Target, the quinol monooxygenase YgiN from Actinomycetes: MPEVNVVAVIKAREGKGDELATALTGLANATHGEGGCIHYSLHRGLQDADTFVTVEKWGSQQDLEGHMAAPHMQAAISQFQSLLAGAPTIIPLGAISLDDAEKGIF

Starting binder, a nanobody: QVQLQESGGGLVQPGGSLRLSCAASGFTIRLFVMGWFRQAPGKEREFVAASNPSDGSTNYADSVKGRFTISTDNAKNTVYLQMNSLNSGDTAVYYCAASFFRIEGFLDEAFVSYWGQGTQVTVSS

Modelled complex:
Amino acid sequence: MPEVNVVAVIKAREGKGDELATALTGLANATHGEGGCIHYSLHRGLQDADTFVTVEKWGSQQDLEGHMAAPHMQAAISQFQSLLAGAPTIIPLGAISLDDAEKGIF
Amino acid sequence: QVQLQESGGGLVQPGGSLRLSCAASGFTIRLFVMGWFRQAPGKEREFVAASNPSDGSTNYADSVKGRFTISTDNAKNTVYLQMNSLNSGDTAVYYCAASFFRIEGFLDEAFVSYWGQGTQVTVSS
């Protein structure tokens, strides 16, 4: 099974950006413990501090599906409902091969 | 405690109509992609319809387009599936589904966060 990259876009409700940052940090730290998680980084918008983006790499589609079903993800869904402006957008991605293996891969 | 509770299933004649309801508790449907799947005997569960709360868009399986309409009532925290022009191919257990994640307008079974228990729809003459 090929690796799966993911970009997720998460938007906080007005006034909830700092709380969401804390909650997303906790989720990211728990996510790093998953065996299928190759990369998971969390970013906050420079011009819109209520926007957050994760950049992710999973060992397989099955690993991504396991992450979505994980107990810490289920707990986070409950925690996040008061913090989010809407449903996070998840964009699963396949990598396109590039010549520079260092600059073309995360 | 999260719960999705379907109702409105039953026996109906070909060409008839049914309206399924799915009442949600423990979460607000506004923050989820809400939808319906169905499973006929001996077949895999298949997508039927989804409602995307962030842009109000809907998506339907080809087999039900023009006959089924998904809708939501945020005040009642309830999702509906209006099913018209029913035929024998629509006989199945229908499941309400909620996905916290939005994936390109589809409701992907692999990413469903909460499932209902299902309601039987039987179309027979």
């Amino acid at each position: 099974m090929p690796e799966v990259n993911v970009v997720a876009v998460i938007k906080a409700r007005e006034g909830k950006g700092d709380e969401l940052a804390t909650a997303l940090t906790g989720l990211a730290n728990a996510t790093h413990g998953e065996g299928g998680c190759i990369h998971y980084s969390l970013h906050r918008g420079l011009q819109d501090a209520d926007t957050f983006v994760t950049v992710e790499k999973w060992g397989s589609q099955q690993d991504l599906e396991g992450h979505m079903a994980a107990p810490h993800m289920q707990a986070a869904i409950s925690q996040f409902q008061s913090l989010l402006a809407g449903a996070p957008t998840i964009i699963p991605l396949g990598a396109i091969s590039l010549d520079d293996a260092e600059k073309g891969i995360f | 405690q999260v719960q999705l509770q379907e109702s409105g299933g039953g026996l109906v004649q070909p060409g008839g109509s049914l309206r399924l309801s799915c009442a949600a508790s423990g979460f607000t449907i506004r923050l989820f992609v809400m939808g319906w799947f169905r499973q006929a005997p001996g077949k895999e569960r298949e997508f039927v319809a989804a409602s995307n709360p962030s842009d109000g868009s809907t998506n339907y399986a080809d087999s039900v387009k023009g006959r089924f309409t998904i809708s939501t009532d945020n005040a009642k925290n309830t999702v509906y599936l209006q099913m018209n022009s029913l035929n024998s191919g629509d006989t199945a257990v229908y499941y309400c589904a909620a996905s916290f994640f939005r994936i390109e307008g589809f409701l992907d079974e692999a990413f469903v966060s909460y499932w209902g228990q299902g309601t039987q729809v039987t179309v027979s003459s």

The target site combines a helical surface, including Leu64, Met68, Met73, Ile77 and Phe80, with the loop from Leu84 to Pro88 and the strand from Thr89 to Pro92. The nanobody meets it through CDR1 (Thr28, Leu31, Phe32) and CDR3 (Phe100 to Ile103, Ala110, Phe111). Numbering is sequential along each chain.

No binding was measured; every structure and outcome here is a computed prediction. Each variant is compared with the working design, the best so far, and all swaps are in the binder.

Problem. A variant combines R30F, N52L, F111Y and S113N. Binder Arg30 and Asn52 (CDR2) have no stable contacts, Phe111 packs against target Leu64 and Met68, and Ser113 grazes target Gln74 and Ile77. Is the predicted effect on affinity positive, negative or null?

Solution. Positive, and all four are kept. Tyr111 retains the packing and adds a hydrogen bond to target Gln61. Phe30 brushes target Ala85, Leu52 brushes Ala87, and Asn113 brushes Met68 and Ile77, while binder Phe32 leaves target Gln81. The new hydroxyl plausibly helps, but no single swap can be credited.

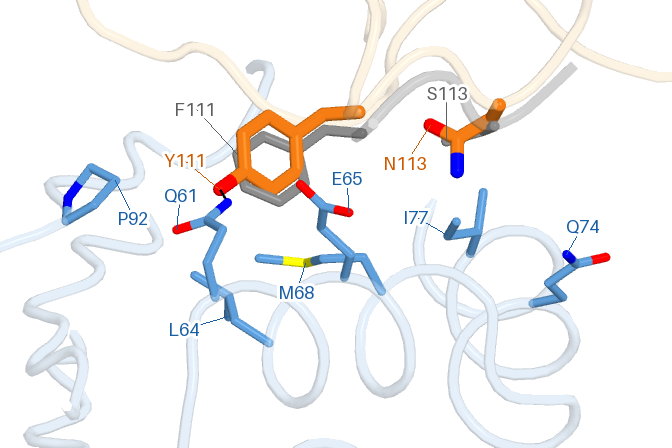
F111Y and S113N near target Gln61, Leu64, Met68 and Ile77, with old side chains gray, new ones orange and target residues blue. The close-ups each come from a single predicted structure, whose polar contacts are dashed; the text counts only contacts that most of the models share.

Problem. Take S54G, F101Y, A110D and N113L together. Binder Phe101 rests on target Met68, Met73 and Ile90. Ser54 grazes target Ala85 and Gly86, Ala110 grazes Glu65, and Asn113 grazes Met68 and Ile77. Is this a predicted gain of affinity?

Solution. No, predicted affinity falls sharply, and the variant is dropped. It has no reliable docked position. A hydroxyl among methionines or an aspartate beside target Glu65 could be costly, but the causes cannot be separated.

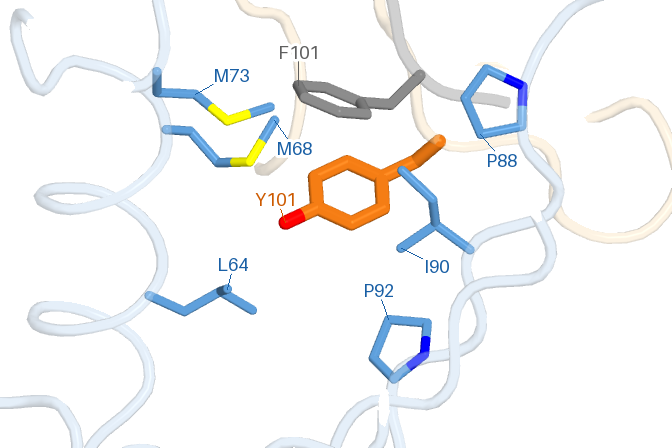
F101Y among target Met68, Met73 and Ile90.

Problem. Binder Leu31 lies against target Gln81, Leu84 and Gly86. Is L31I worth pursuing for predicted binding?

Solution. Yes, it is predicted to bind far better and is adopted. Ile31 keeps those contacts and adds target Phe80. Binder Phe30 now packs against target Arg13 and Ala85, and Tyr111 against target Ile90. Branching nearer the backbone probably suits this hydrophobic spot and helps seat CDR1.

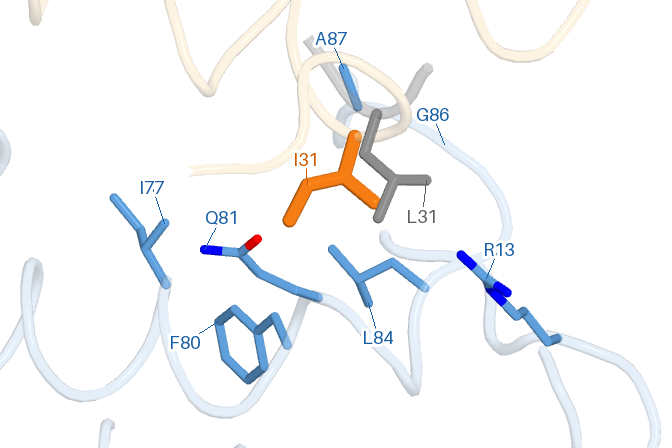
L31I beside target Phe80, Gln81, Leu84 and Gly86.

Problem. The backbone of binder Arg102 hydrogen-bonds to that of target Pro88 and Ile90. Is the predicted effect of R102G positive, negative or null?

Solution. About null, so Arg102 stays. Gly102 only skims target Ile90. Binder Phe100 gains target Met73 and Phe101 gains Ile77, while Ile31 loses target Leu84 and both Ile103 and Tyr111 lose Ile90. These changes may offset each other, and the arginine side chain seems dispensable.

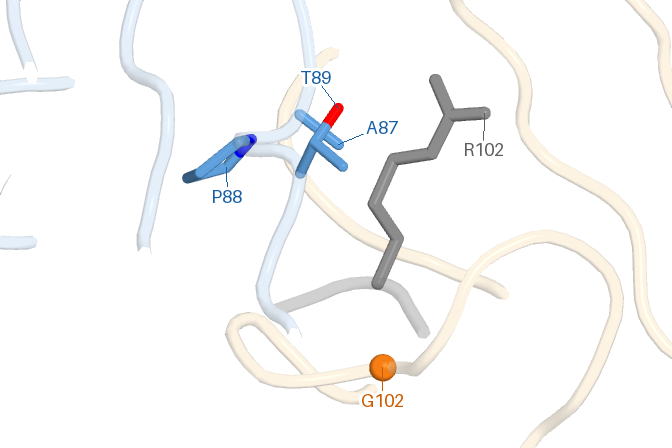
R102G near target Ala87, Pro88 and Thr89.

Problem. Consider F30G, S54T, F101L and R102W together. Binder Phe30 lies on target Arg13 and Ala85, Ser54 brushes Ala85 and Gly86, Phe101 rests on Met68, Met73 and Ile90, and Arg102 pairs with the backbone of Pro88 and Ile90. Is a gain of affinity predicted?

Solution. No, a large loss is predicted, and none is kept. The binder cannot be placed with confidence. Removing two packing rings may be responsible, though no swap is isolated.

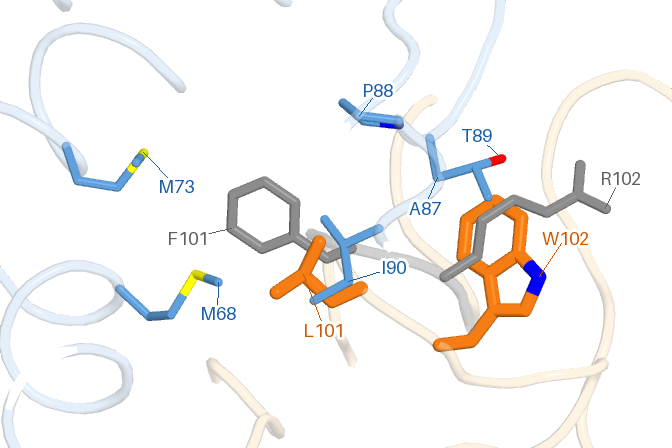
F101L and R102W laid onto the earlier design's pose, near target Met68, Met73, Pro88 and Ile90.

Problem. Binder Ile103 packs against target Ile90 on the strand. Is I103T worth pursuing for predicted binding?

Solution. Yes, it is predicted to bind better and joins the working design. Thr103 touches target Ile90 only lightly and binder Tyr111 leaves it, while binder Thr28 gains a hydrogen bond to target Gln81. A smaller, more polar branched residue may fit better here, though the local contacts do not explain the gain.

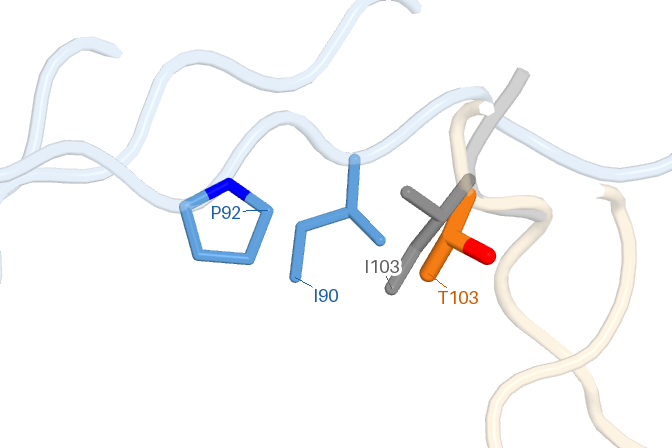
I103T beside target Ile90 and Pro92.

Problem. Binder Thr103 just reaches target Ile90. Is the predicted effect of T103R positive, negative or null?

Solution. Strongly negative, so Thr103 stays. Arg103 skims target Ile90 and Pro92. Binder Tyr111 loses its hydrogen bond to target Gln61, and Thr28 trades its bond to target Gln81 for packing. A long, charged side chain probably sits poorly against these nonpolar residues.

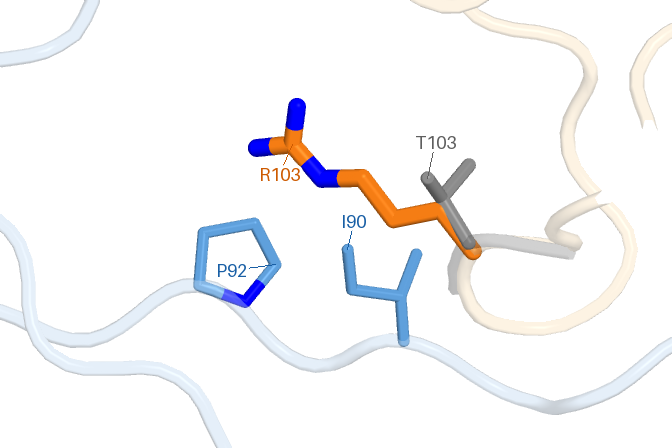
T103R beside target Ile90 and Pro92.

Problem. Binder Leu52 brushes target Ala87. Is L52T a predicted gain-of-affinity substitution?

Solution. No, predicted affinity is about unchanged, and Leu52 remains. Thr52 has no lasting contact. Binder Thr103 and Tyr111 settle onto target Ile90, and Thr28 packs against target Gln81 instead of bonding to it. Position 52 appears peripheral.

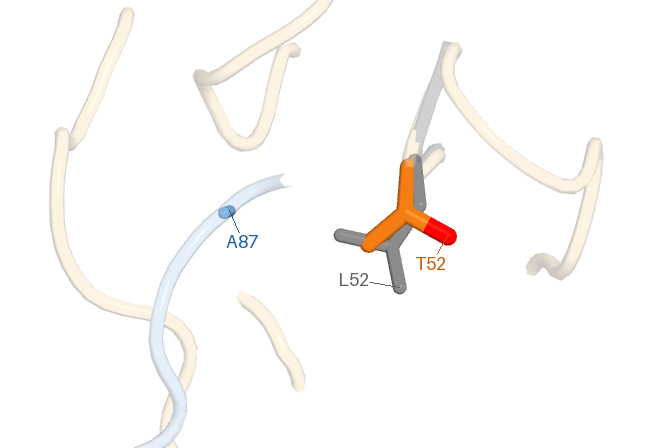
L52T near target Ala87.

Problem. Binder Phe100 packs among target Ile77, Phe80, Leu84 and Pro88. Is F100L worth pursuing for predicted binding?

Solution. Yes, predicted binding improves, and the swap is carried forward. Leu100 loses target Leu84 but holds the other three, and binder Thr28 shifts from a hydrogen bond to packing on target Gln81. Leucine may fit this hydrophobic pocket more comfortably than a rigid ring.

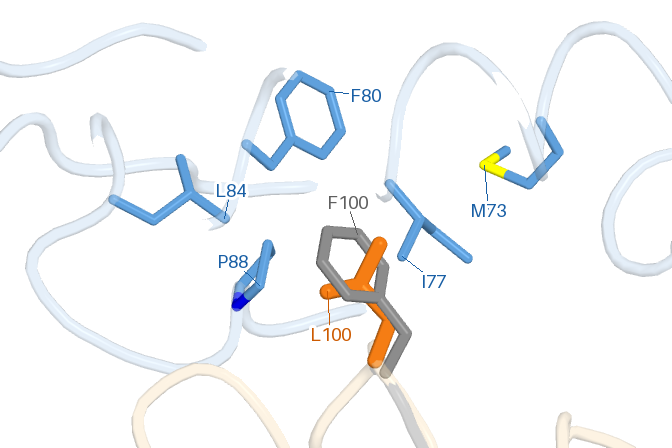
F100L among target Ile77, Phe80, Leu84 and Pro88.

Problem. Binder Tyr111 hydrogen-bonds to target Gln61 and lies against Leu64, Met68 and Pro92. Is the predicted effect of Y111N positive, negative or null?

Solution. Strongly negative, so Tyr111 stays. Asn111 manages only a light touch on target Met68. It is likely too short to reach target Gln61 and too small and polar to cover the hydrophobic patch.

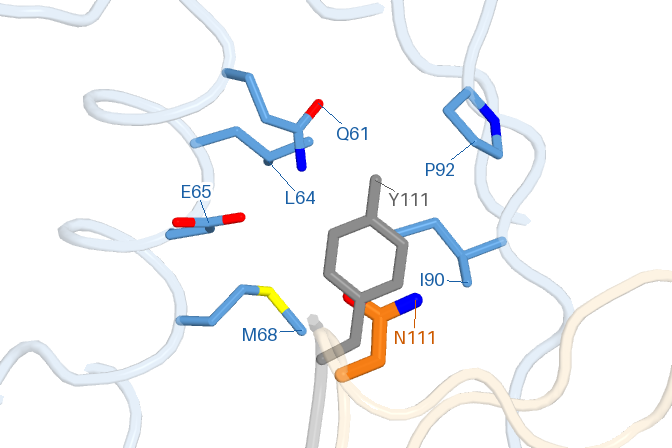
Y111N near target Gln61, Leu64, Met68 and Pro92.

Problem. With Leu100 in place, binder Thr103 now packs against target Ile90. Is T103R a predicted gain of affinity in this setting?

Solution. No, predicted affinity again drops steeply, and the swap is discarded. Arg103 lies on target Pro92 instead, and binder Arg102 gains a hydrogen bond to target Thr89. Tyr111 again loses its bond to target Gln61, suggesting that arginine disturbs this part of CDR3.

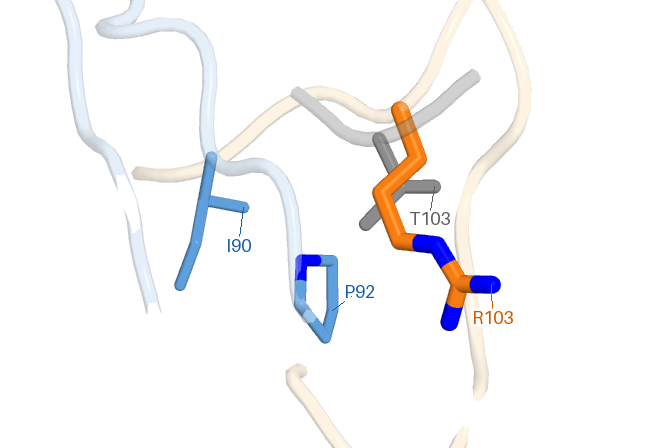
T103R near target Ile90 and Pro92.

Problem. Binder Arg102 pairs with the backbone of target Pro88 and Ile90 and rests on Thr89. Is R102K worth pursuing for predicted binding?

Solution. Not for binding; the prediction is much the same, and Arg102 remains. Lys102 keeps the backbone bonds but leaves target Thr89. As with glycine, the side chain seems to matter little.

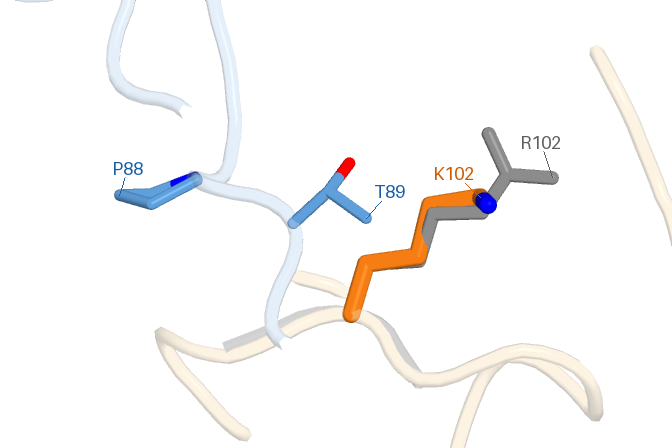
R102K beside target Pro88 and Thr89.

Problem. Binder Ile31 packs against target Phe80, Gln81 and Leu84, and its backbone bonds to that of target Ala87. Is the predicted effect of I31W positive, negative or null?

Solution. Strongly negative, so Ile31 stays. No dependable complex emerges. The indole is probably too bulky for a space that accepts leucine and favors isoleucine.

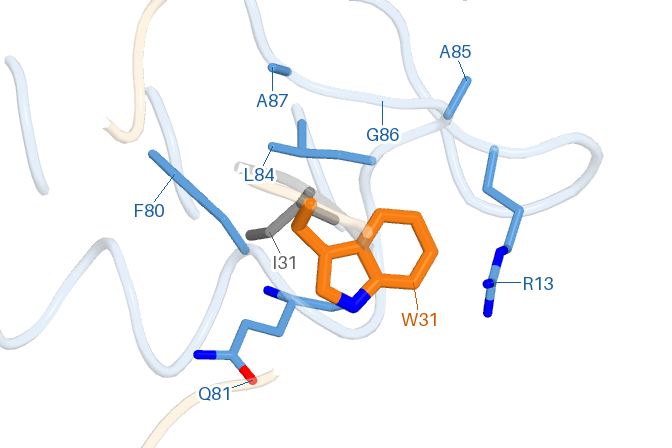
I31W among target Phe80, Gln81, Leu84 and Ala87.

Problem. Binder Ser54, in CDR2, grazes target Ala85 and Gly86. Is S54G alone a predicted gain-of-affinity substitution?

Solution. No, it reduces predicted affinity, and Ser54 is retained. Gly54 makes no stable contact. Losing that light touch or loosening CDR2 could explain the cost.

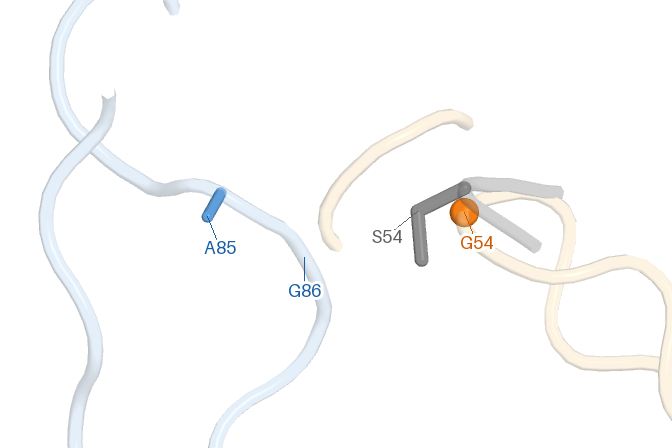
S54G near target Ala85 and Gly86.

Problem. Binder Thr103 rests on target Ile90. Is T103E worth pursuing for predicted binding?

Solution. No, it is predicted to bind far worse and is set aside. Glu103 only skims target Ile90 and Pro92. Both charges fare badly here, which suggests that length or charge itself is the trouble, whatever the sign.

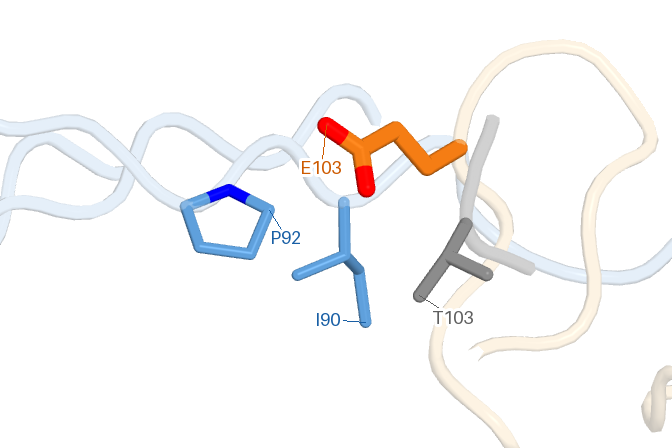
T103E beside target Ile90 and Pro92.

Problem. Binder Ala110 brushes target Gln61 and Glu65. Is the predicted effect of A110N positive, negative or null?

Solution. Essentially null, so Ala110 stays. Asn110 packs against target Glu65, but extra contact at this polar edge apparently adds little.

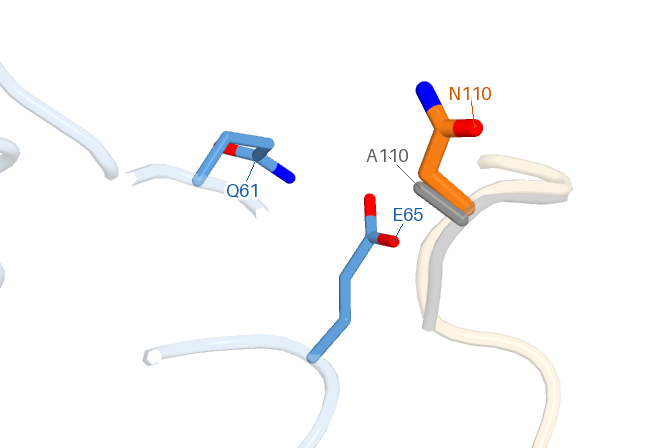
A110N near target Gln61 and Glu65.

Problem. Binder Phe32 packs against target Ile77. Is F32Y a predicted gain-of-affinity substitution?

Solution. No, predicted affinity falls greatly, and Phe32 stays. Tyr32 merely grazes target Ile77, Gln81 and Ala87. Binder Thr28 loses its packing on target Gln81, and Tyr114 its hydrogen bond to target Gln74. The hydroxyl probably lacks room or a partner and displaces the ring.

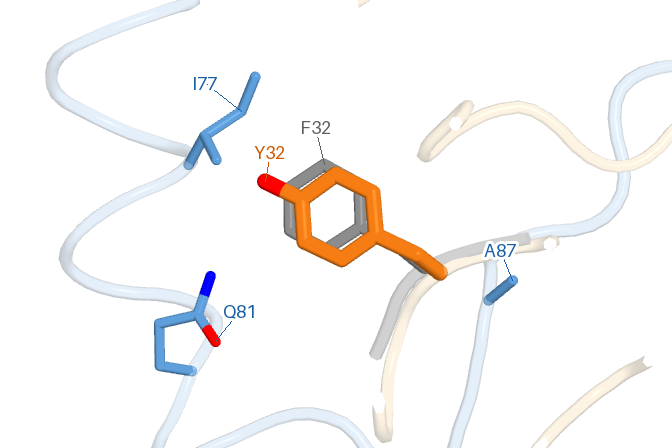
F32Y near target Ile77, Gln81 and Ala87.

The best design carries R30F, L31I, N52L, F100L, I103T, F111Y and S113N. It has a confidently modelled interface and is predicted to bind far better than the starting nanobody.

Final sequence: QVQLQESGGGLVQPGGSLRLSCAASGFTIFIFVMGWFRQAPGKEREFVAASLPSDGSTNYADSVKGRFTISTDNAKNTVYLQMNSLNSGDTAVYYCAASLFRTEGFLDEAYVNYWGQGTQVTVSS

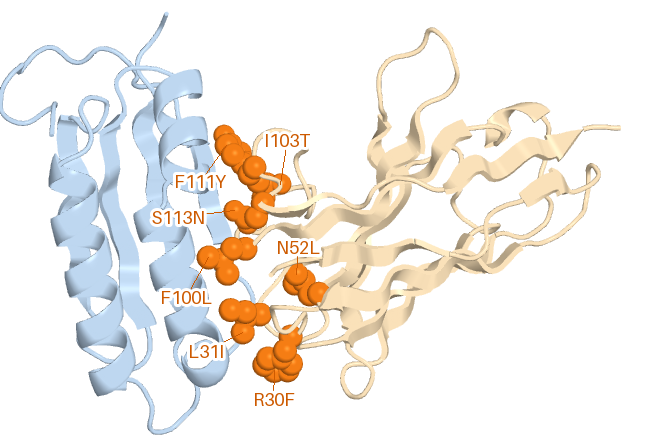
The final complex, target pale blue and binder pale orange, with side chains that differ from the start as orange spheres.

For this target, the predictions favor closely fitted hydrophobic side chains: binder Ile31 against target Phe80, Gln81 and Leu84, Phe32 on target Ile77, and Leu100 among target Ile77, Phe80 and Pro88. Binder Phe101 covers target Met68, Met73 and Ile90, and Phe30 lies on target Arg13, though neither is tested alone.

Position 111 favors an aromatic ring over target Leu64, Met68 and Pro92, with tyrosine's hydroxyl reaching Gln61. Position 103 favors compact, uncharged threonine beside target Ile90, and position 54 prefers serine to glycine. Further hydrogen bonds join binder Thr28, Asn113 and Tyr114 to target Gln81, Met68 and Gln74, respectively. Binder position 102 pairs with the target through its backbone and, like 52 and 110, tolerates the single swaps tried.

The predictions argue against great bulk at binder position 31, a hydroxyl on the ring at 32, long charged residues at 103 and a small polar residue at 111.